Researcher: The target is egg-white cystatin: AGASGTTHRGNVQTWTPNSTTRPGFPIPMDTNDPKVRRAARFGVYRYNNSSNDLFLFKESRINKAMVQIVRGLKYMLNVEIGRTVCDKRGHSNLDSCDFQKKKKLKQMFRCYFEVWTIPWLQRVQVLVALCH

The starting design is a 92-residue minibinder: FKYSKEEQRNIVAMAKAYFALGQEAAKAGDEEKARENFEKLFMVFYLAFTQVRKAGGRFPELEALEKEAEAYMKANGYAEIKKEVQEMLEAQ

The two are predicted to dock like this:
Amino acid sequence: AGASGTTHRGNVQTWTPNSTTRPGFPIPMDTNDPKVRRAARFGVYRYNNSSNDLFLFKESRINKAMVQIVRGLKYMLNVEIGRTVCDKRGHSNLDSCDFQKKKKLKQMFRCYFEVWTIPWLQRVQVLVALCH
Amino acid sequence: FKYSKEEQRNIVAMAKAYFALGQEAAKAGDEEKARENFEKLFMVFYLAFTQVRKAGGRFPELEALEKEAEAYMKANGYAEIKKEVQEMLEAQ
């Protein structure tokens, strides 16, 4: 029950160590792909929902994107997020929120997101959101 | 966007693994496992081809594997899988 997050999946017969194939091999994705940006945006929503900041954050750069086939698609994303000019309590569309330009208000975090999408159920779940 | 030679080899290897696992399950009469692996196979095709074609490129090794897989699907009662996966992934 406490063994969640282990990186060793050598027990899975389809990806055993005695093979040149990599179990659960992620497929690299173009960071400009709209599906990648949409997945990153869900990570940003998760961050904003838990943040105590005065302003909303938005994805500023997607540095790396991989997708893993599961029961759906799991996106694994390295994303930079930046503080915007939009008040967190507002009902702003993030697409229209410009990034802060004043030095004293600028803030950026480097985040890792895992976002699981189940397209045929139209469901999205943020599994991991780690920002520093 | 373009896959490196190493990335191409890894993607092909993964597709071959799903194809082989699906065939093995089908031979064993485990239709649920067979269908699951064939669906994953066609998800690999969809994801990789959409990246490559968006950039105007080709992925000949994966294309050859897809043709082989489609022939198998048609011959063995799985002809619907490609379309079902495409519809599934485009439903977003």

Where do they meet?

Modeller: Every structure and change in binding here is computed, not measured. The binder's opening loop and first helix lie along a target loop containing F25, I27, P28, M29 and D30. Its second helix covers the target's hydrophobic I27, I69 and L73, and its far end reaches target P119 and W120. Each candidate is built from and compared with the reference, the best design so far.

Researcher: What do K40M and Q51H do?

Modeller: Predicted affinity falls sharply, and no reliable complex emerges. In the reference's second helix, K40 rests against target I69, while Q51 hydrogen-bonds to target D33 and the backbone of D30. A rigid histidine may not reproduce those bonds, though either substitution could be responsible.

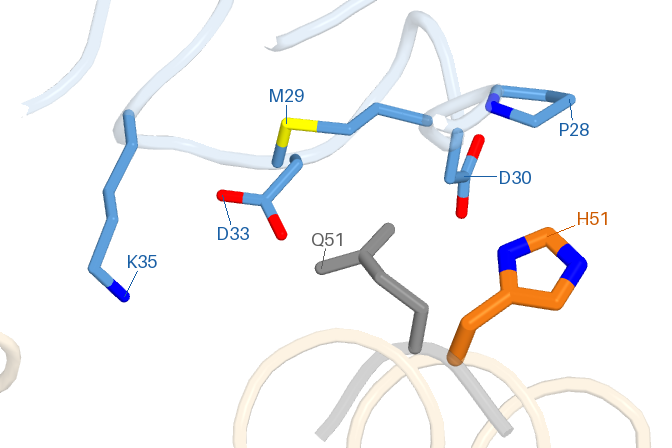
Q51H near target M29, D30 and D33, with the old side chain gray, the new one orange and target residues blue. These views use one predicted model apiece and draw its polar contacts as dashes; the text follows the consensus of the predictions, so the two can differ.

Researcher: And Y3F with Q92N?

Modeller: Predicted affinity is about the same. Binder position 3 loses its hydrogen bond to the target's P28 backbone, but the ring lies against I27 and P28, suggesting the hydroxyl is dispensable. At the binder's tip, position 92 exchanges a hydrogen bond with target T117 for one from its own backbone to target R38.

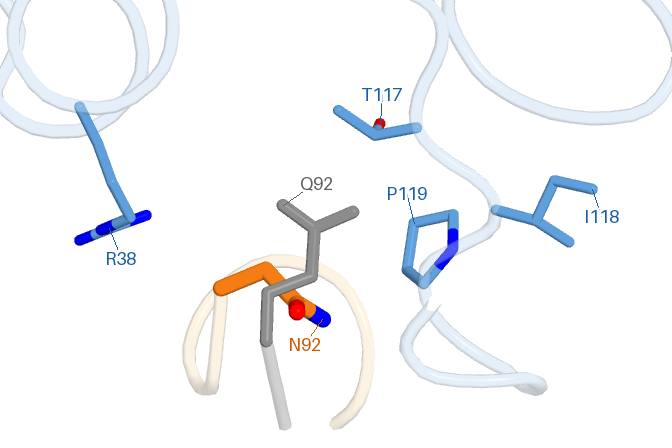
Q92N with target R38, T117 and P119.

Researcher: How about F1H and A13Y?

Modeller: This candidate is a poorer predicted binder. Binder H1 keeps phenylalanine's contacts with target P28, M29 and D30, Y13 in the first helix newly reaches target F25, and the pose shifts. Histidine may be too polar, or tyrosine too bulky.

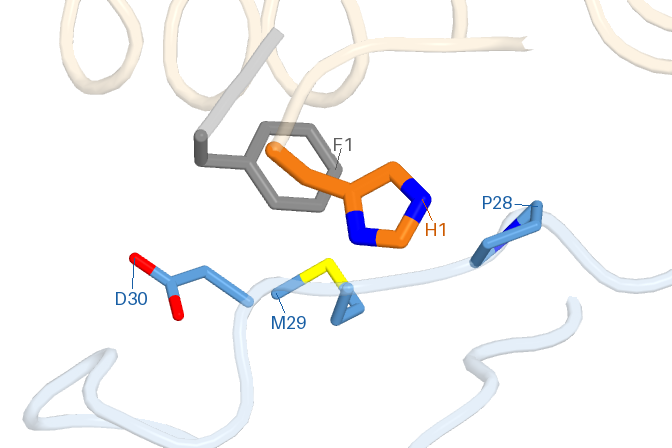
F1H beside target P28, M29 and D30.

Researcher: What if Y3F comes with V44E?

Modeller: Predicted affinity falls steeply, and the binder cannot be placed with confidence. Since Y3F was tolerated earlier, suspicion rests on V44E in the second helix. Valine sits against target I27 and I69, where burying a charge would probably be costly.

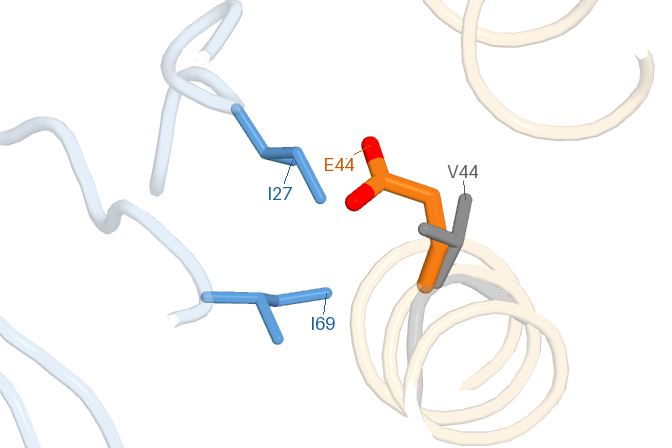
V44E with target I27 and I69.

Researcher: And Y3V plus I11V?

Modeller: That gives a much poorer predicted binder, with no dependable pose. Valine removes the ring that met target P28, and shortens binder I11, which only grazed target I27. The lost ring seems the likelier cause.

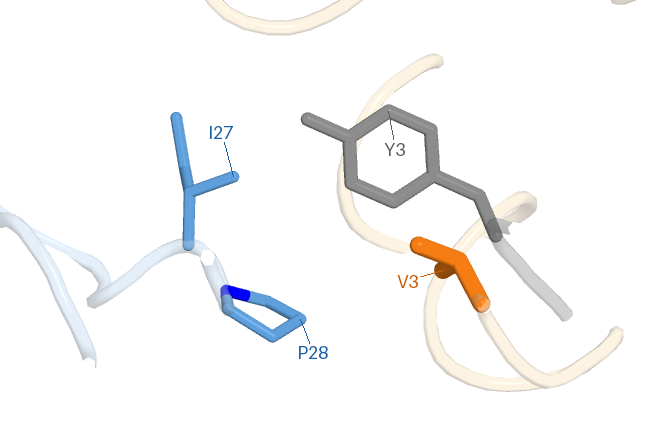
Y3V beside target I27 and P28.

Researcher: What comes of E7D, A20S and Q92N?

Modeller: Predicted affinity rises, and this candidate becomes the reference. In the binder's first helix, D7 keeps the contact with target P28, and position 20 has no stable partner before or after. Binder N92 loses the bond to target T117 and only brushes P119 and Q122. The pose shifts, but these contacts do not explain the gain.

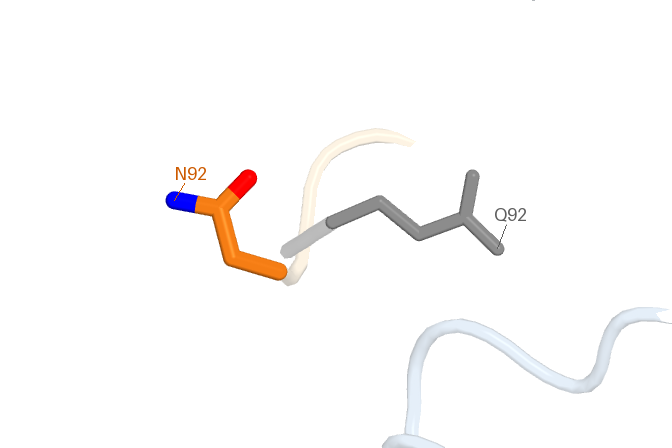
Q92N in close-up, with no target residue near enough to draw.

Researcher: From there, what about V44F, Y46H and M88L?

Modeller: Predicted affinity drops heavily, leaving the pose uncertain. In the reference, V44 meets target I69, Y46 skims target K35, and M88 lies against target W120. Phenylalanine may overfill the space at 44, but its effect cannot be separated from the others.

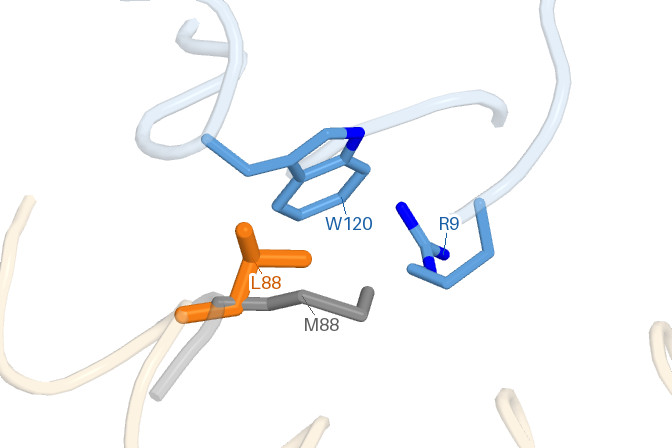
M88L with target R9 and W120.

Researcher: How do Y3W and Q51K fare?

Modeller: They make a far poorer predicted binder, without a trustworthy complex. Tryptophan enlarges the ring beside target I27 and P28. Lysine might seem suited to the target's acidic D30 and D33, but it can only donate hydrogen bonds, whereas glutamine's amide also accepts them. Along with Q51H, this hints that the amide matters.

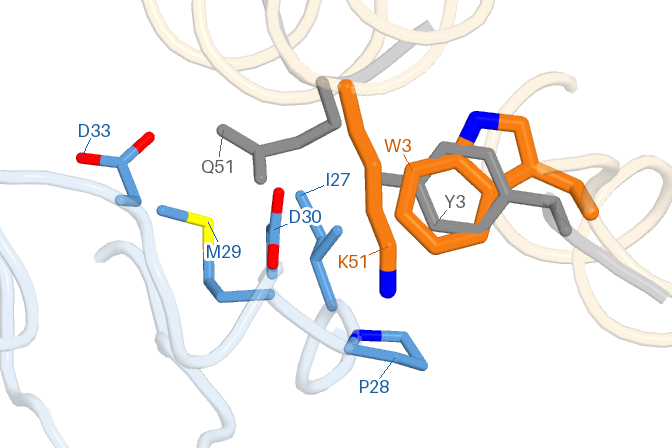
Q51K and Y3W with target I27, P28, D30 and D33.

Researcher: And Y3F together with M88K?

Modeller: This is a better predicted binder, and both substitutions are carried forward. Binder F3 stays against target I27 and P28 without the hydrogen bond. In the fourth helix, K88 keeps methionine's contact with target W120, and lysine's long chain and positive charge can both suit an aromatic ring. Binder I11 and L47 also gain contact with target I27 and V67, respectively. Neither substitution can take sole credit.

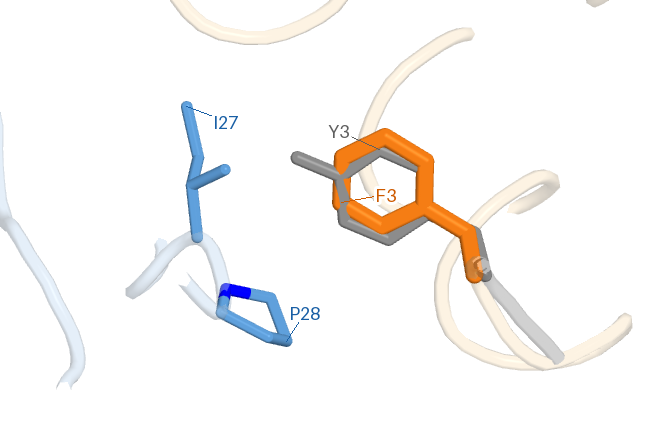
Y3F beside target I27 and P28.

Researcher: What happens with E6D and A13V?

Modeller: Predicted affinity falls. Neither binder position has a lasting target contact before or after, and Q51 even gains a hydrogen bond to the target's P28 backbone, so contacts offer no explanation. Aspartate and valine both favor helices less than the residues they replace, which might unsettle the first helix.

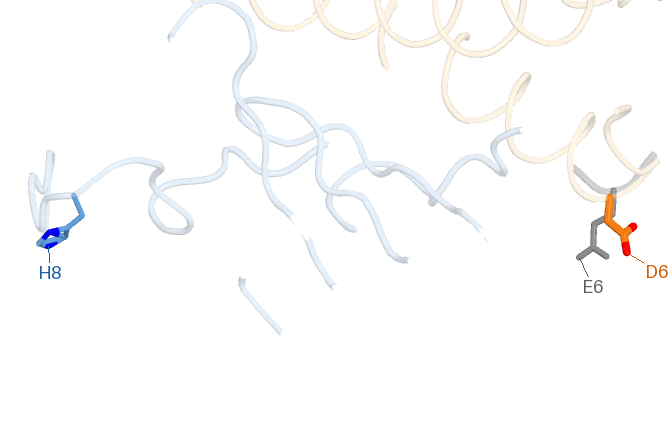
E6D with target H8.

Researcher: And R9E with K40F?

Modeller: The fall in predicted affinity is large, and the binder's placement is unresolved. Its R9 only grazed target Q13, but K40 lay along target I69 and hydrogen-bonded to the backbone of target T20. Phenylalanine, like methionine earlier, offers hydrophobic surface without a hydrogen-bond donor, which may be the problem.

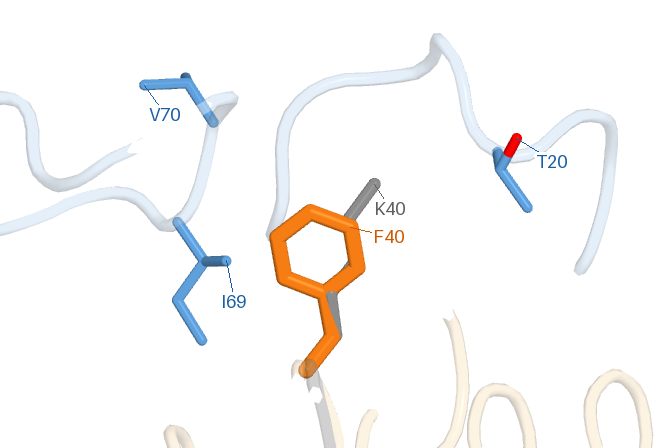
K40F with target T20, I69 and V70.

Researcher: What about E6H and V44L?

Modeller: Predicted affinity holds roughly level, so the reference stays. Binder position 6 still has no stable partner, while L44 reaches target I27 as well as I69. The pose shifts: binder Y18 gains a hydrogen bond to the target's G24 backbone, but F3 and M14 lose target I27, and M14 also loses target W15. Gains and losses may cancel.

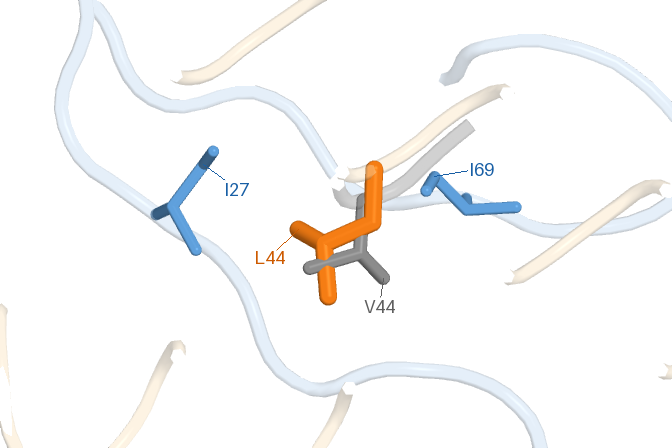
V44L beside target I27 and I69.

Researcher: How does F3V with R9S compare?

Modeller: It is a much poorer predicted binder. Binder V3 keeps target P28 but loses I27, and S9 gives up a faint contact with target Q13. Binder F1 also comes away from target P28, M29 and D30, suggesting that the ring at 3 positions the opening loop. New contacts, including a salt bridge from binder K54 to target D30, do not compensate.

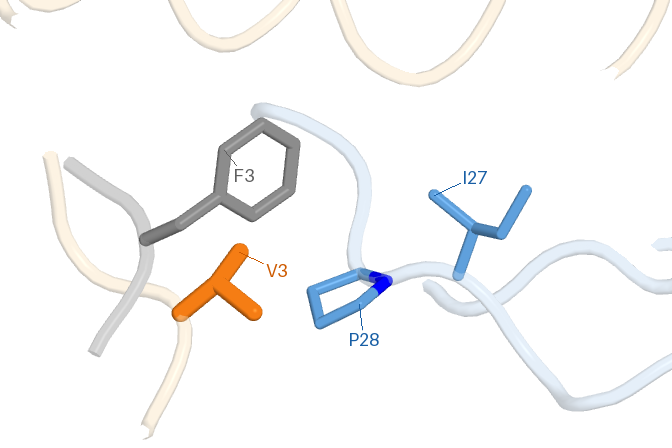
F3V beside target I27 and P28.

Researcher: And F3W with E90D?

Modeller: Predicted affinity falls. Binder W3 retains target I27 and P28 and adds a hydrogen bond to the P28 backbone, while position 90 still just skims target K35. However, binder M14 loses target W15, and L47 loses target I27 and V67. The larger ring may fit at the expense of packing elsewhere.

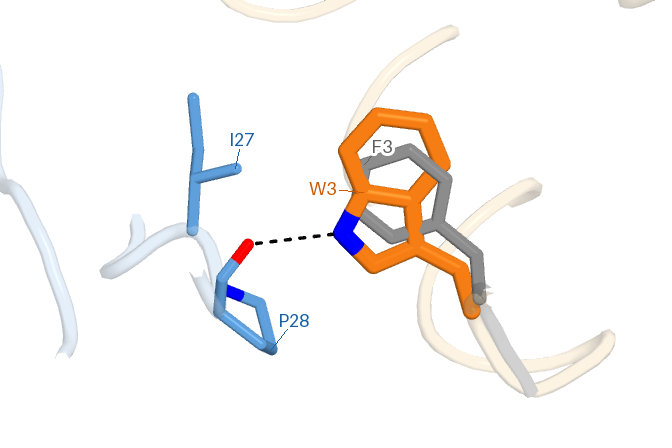
F3W beside target I27 and P28.

Researcher: What do F1D and M14Y give?

Modeller: A far poorer predicted binder, with no convincing pose. In the reference's first helix, M14 nestles among target W15, G24, F25 and I27, where a rigid tyrosine may not fit. Aspartate at binder position 1 also replaces a ring with a negative charge near target D30, which could repel it.

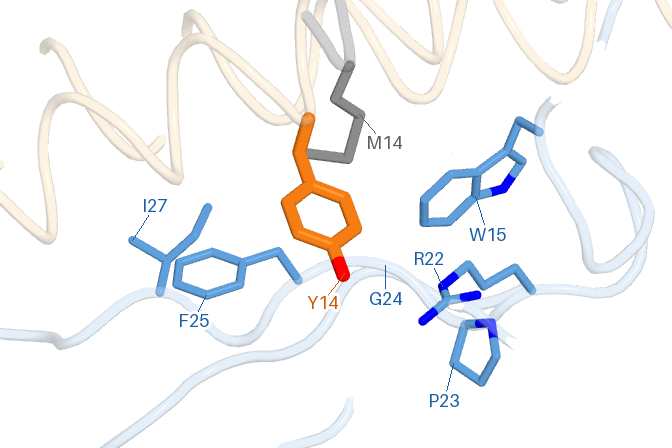
M14Y with target W15, G24, F25 and I27.

Researcher: And F3W, A13N and M14A together?

Modeller: Predicted affinity falls a long way. Binder A14 keeps only a glancing contact with target F25, and N13 finds no steady partner. As the pose shifts, binder A17 loses target P17 and L47 loses target V67, although Y18 bonds to the target's G24 backbone. Losing methionine's reach plausibly adds to any cost of tryptophan.

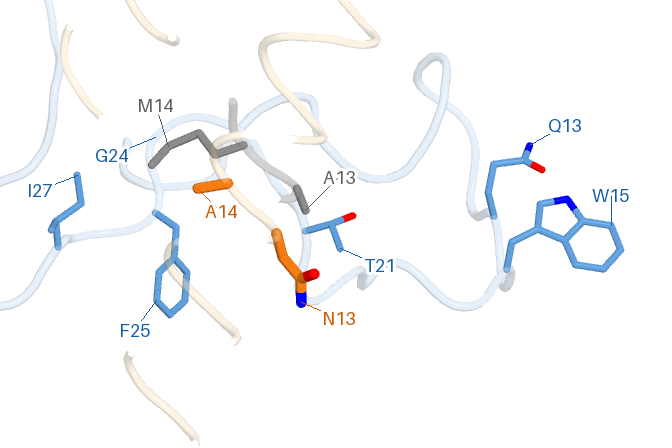
M14A and A13N with target W15, G24, F25 and I27.

Researcher: What about A13G and F49L?

Modeller: Predicted affinity rises, making this the new reference. Binder G13 lightly touches target W15, while position 49 in the second helix has no stable target contact either way. Binder Q51 gains a hydrogen bond to the target's P28 backbone, and L47 loses target V67. That bond also appeared in the poorer E6D and A13V candidate, so it is not explanation enough. Glycine might allow a closer approach, but F49L could equally contribute.

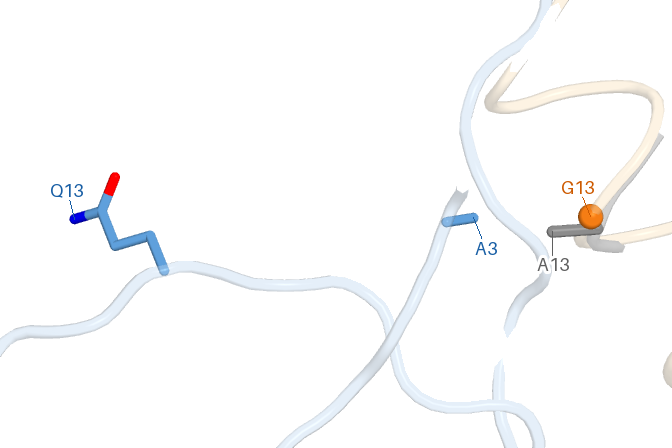
A13G with target A3 and Q13.

Researcher: And L47M with L89Y?

Modeller: This candidate is a much poorer predicted binder. Binder position 47 keeps target L73 but trades I27 and I69 for M29 and V67. Binder Y89 extends beyond target L73 to P119 and W120, while binder M43 and A91 lose contact with W120. The new side chains may disrupt packing that the leucines supported.

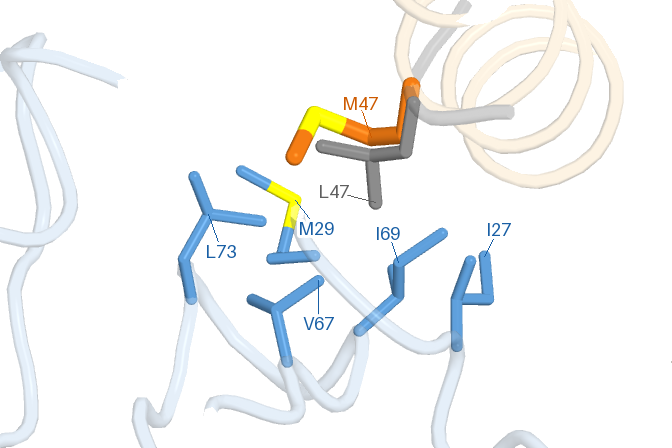
L47M with target I27, M29, V67, I69 and L73.

Researcher: Which design is best overall?

Modeller: The one carrying Y3F, E7D, A13G, A20S, F49L, M88K and Q92N. It is a far better predicted binder than the start, with a confidently modelled interface.

Its sequence is: FKFSKEDQRNIVGMAKAYFSLGQEAAKAGDEEKARENFEKLFMVFYLALTQVRKAGGRFPELEALEKEAEAYMKANGYAEIKKEVQEKLEAN

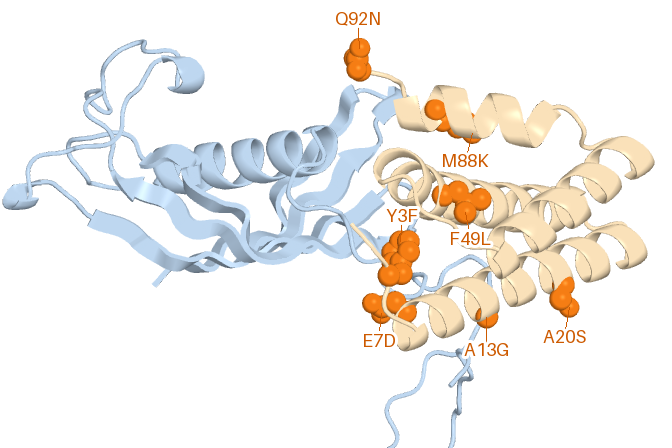
The final complex, with the target pale blue, the binder pale orange and side chains that differ from the start as orange spheres.

Researcher: What does this target want from a binder?

Modeller: Substitutions always came in groups, so individual preferences are inferences. The predictions favor phenylalanines at binder positions 1 and 3 around target P28, and a flexible methionine at 14 among target W15, F25 and I27. Against the target's I27, I69 and L73 patch, they favor medium-sized hydrophobic side chains: valine or leucine at 44 and leucines at 47 and 89, alongside the unvaried M43.

They also favor lysine at binder position 40 and glutamine at 51 for hydrogen bonds to the target's backbone, a long lysine or methionine at 88 beside target W120, and glycine or alanine at 13. They argue against valine or tryptophan at 3, tyrosine or alanine at 14, and a negative charge or aromatic ring at 44, as well as any added contact that displaces the packing around it.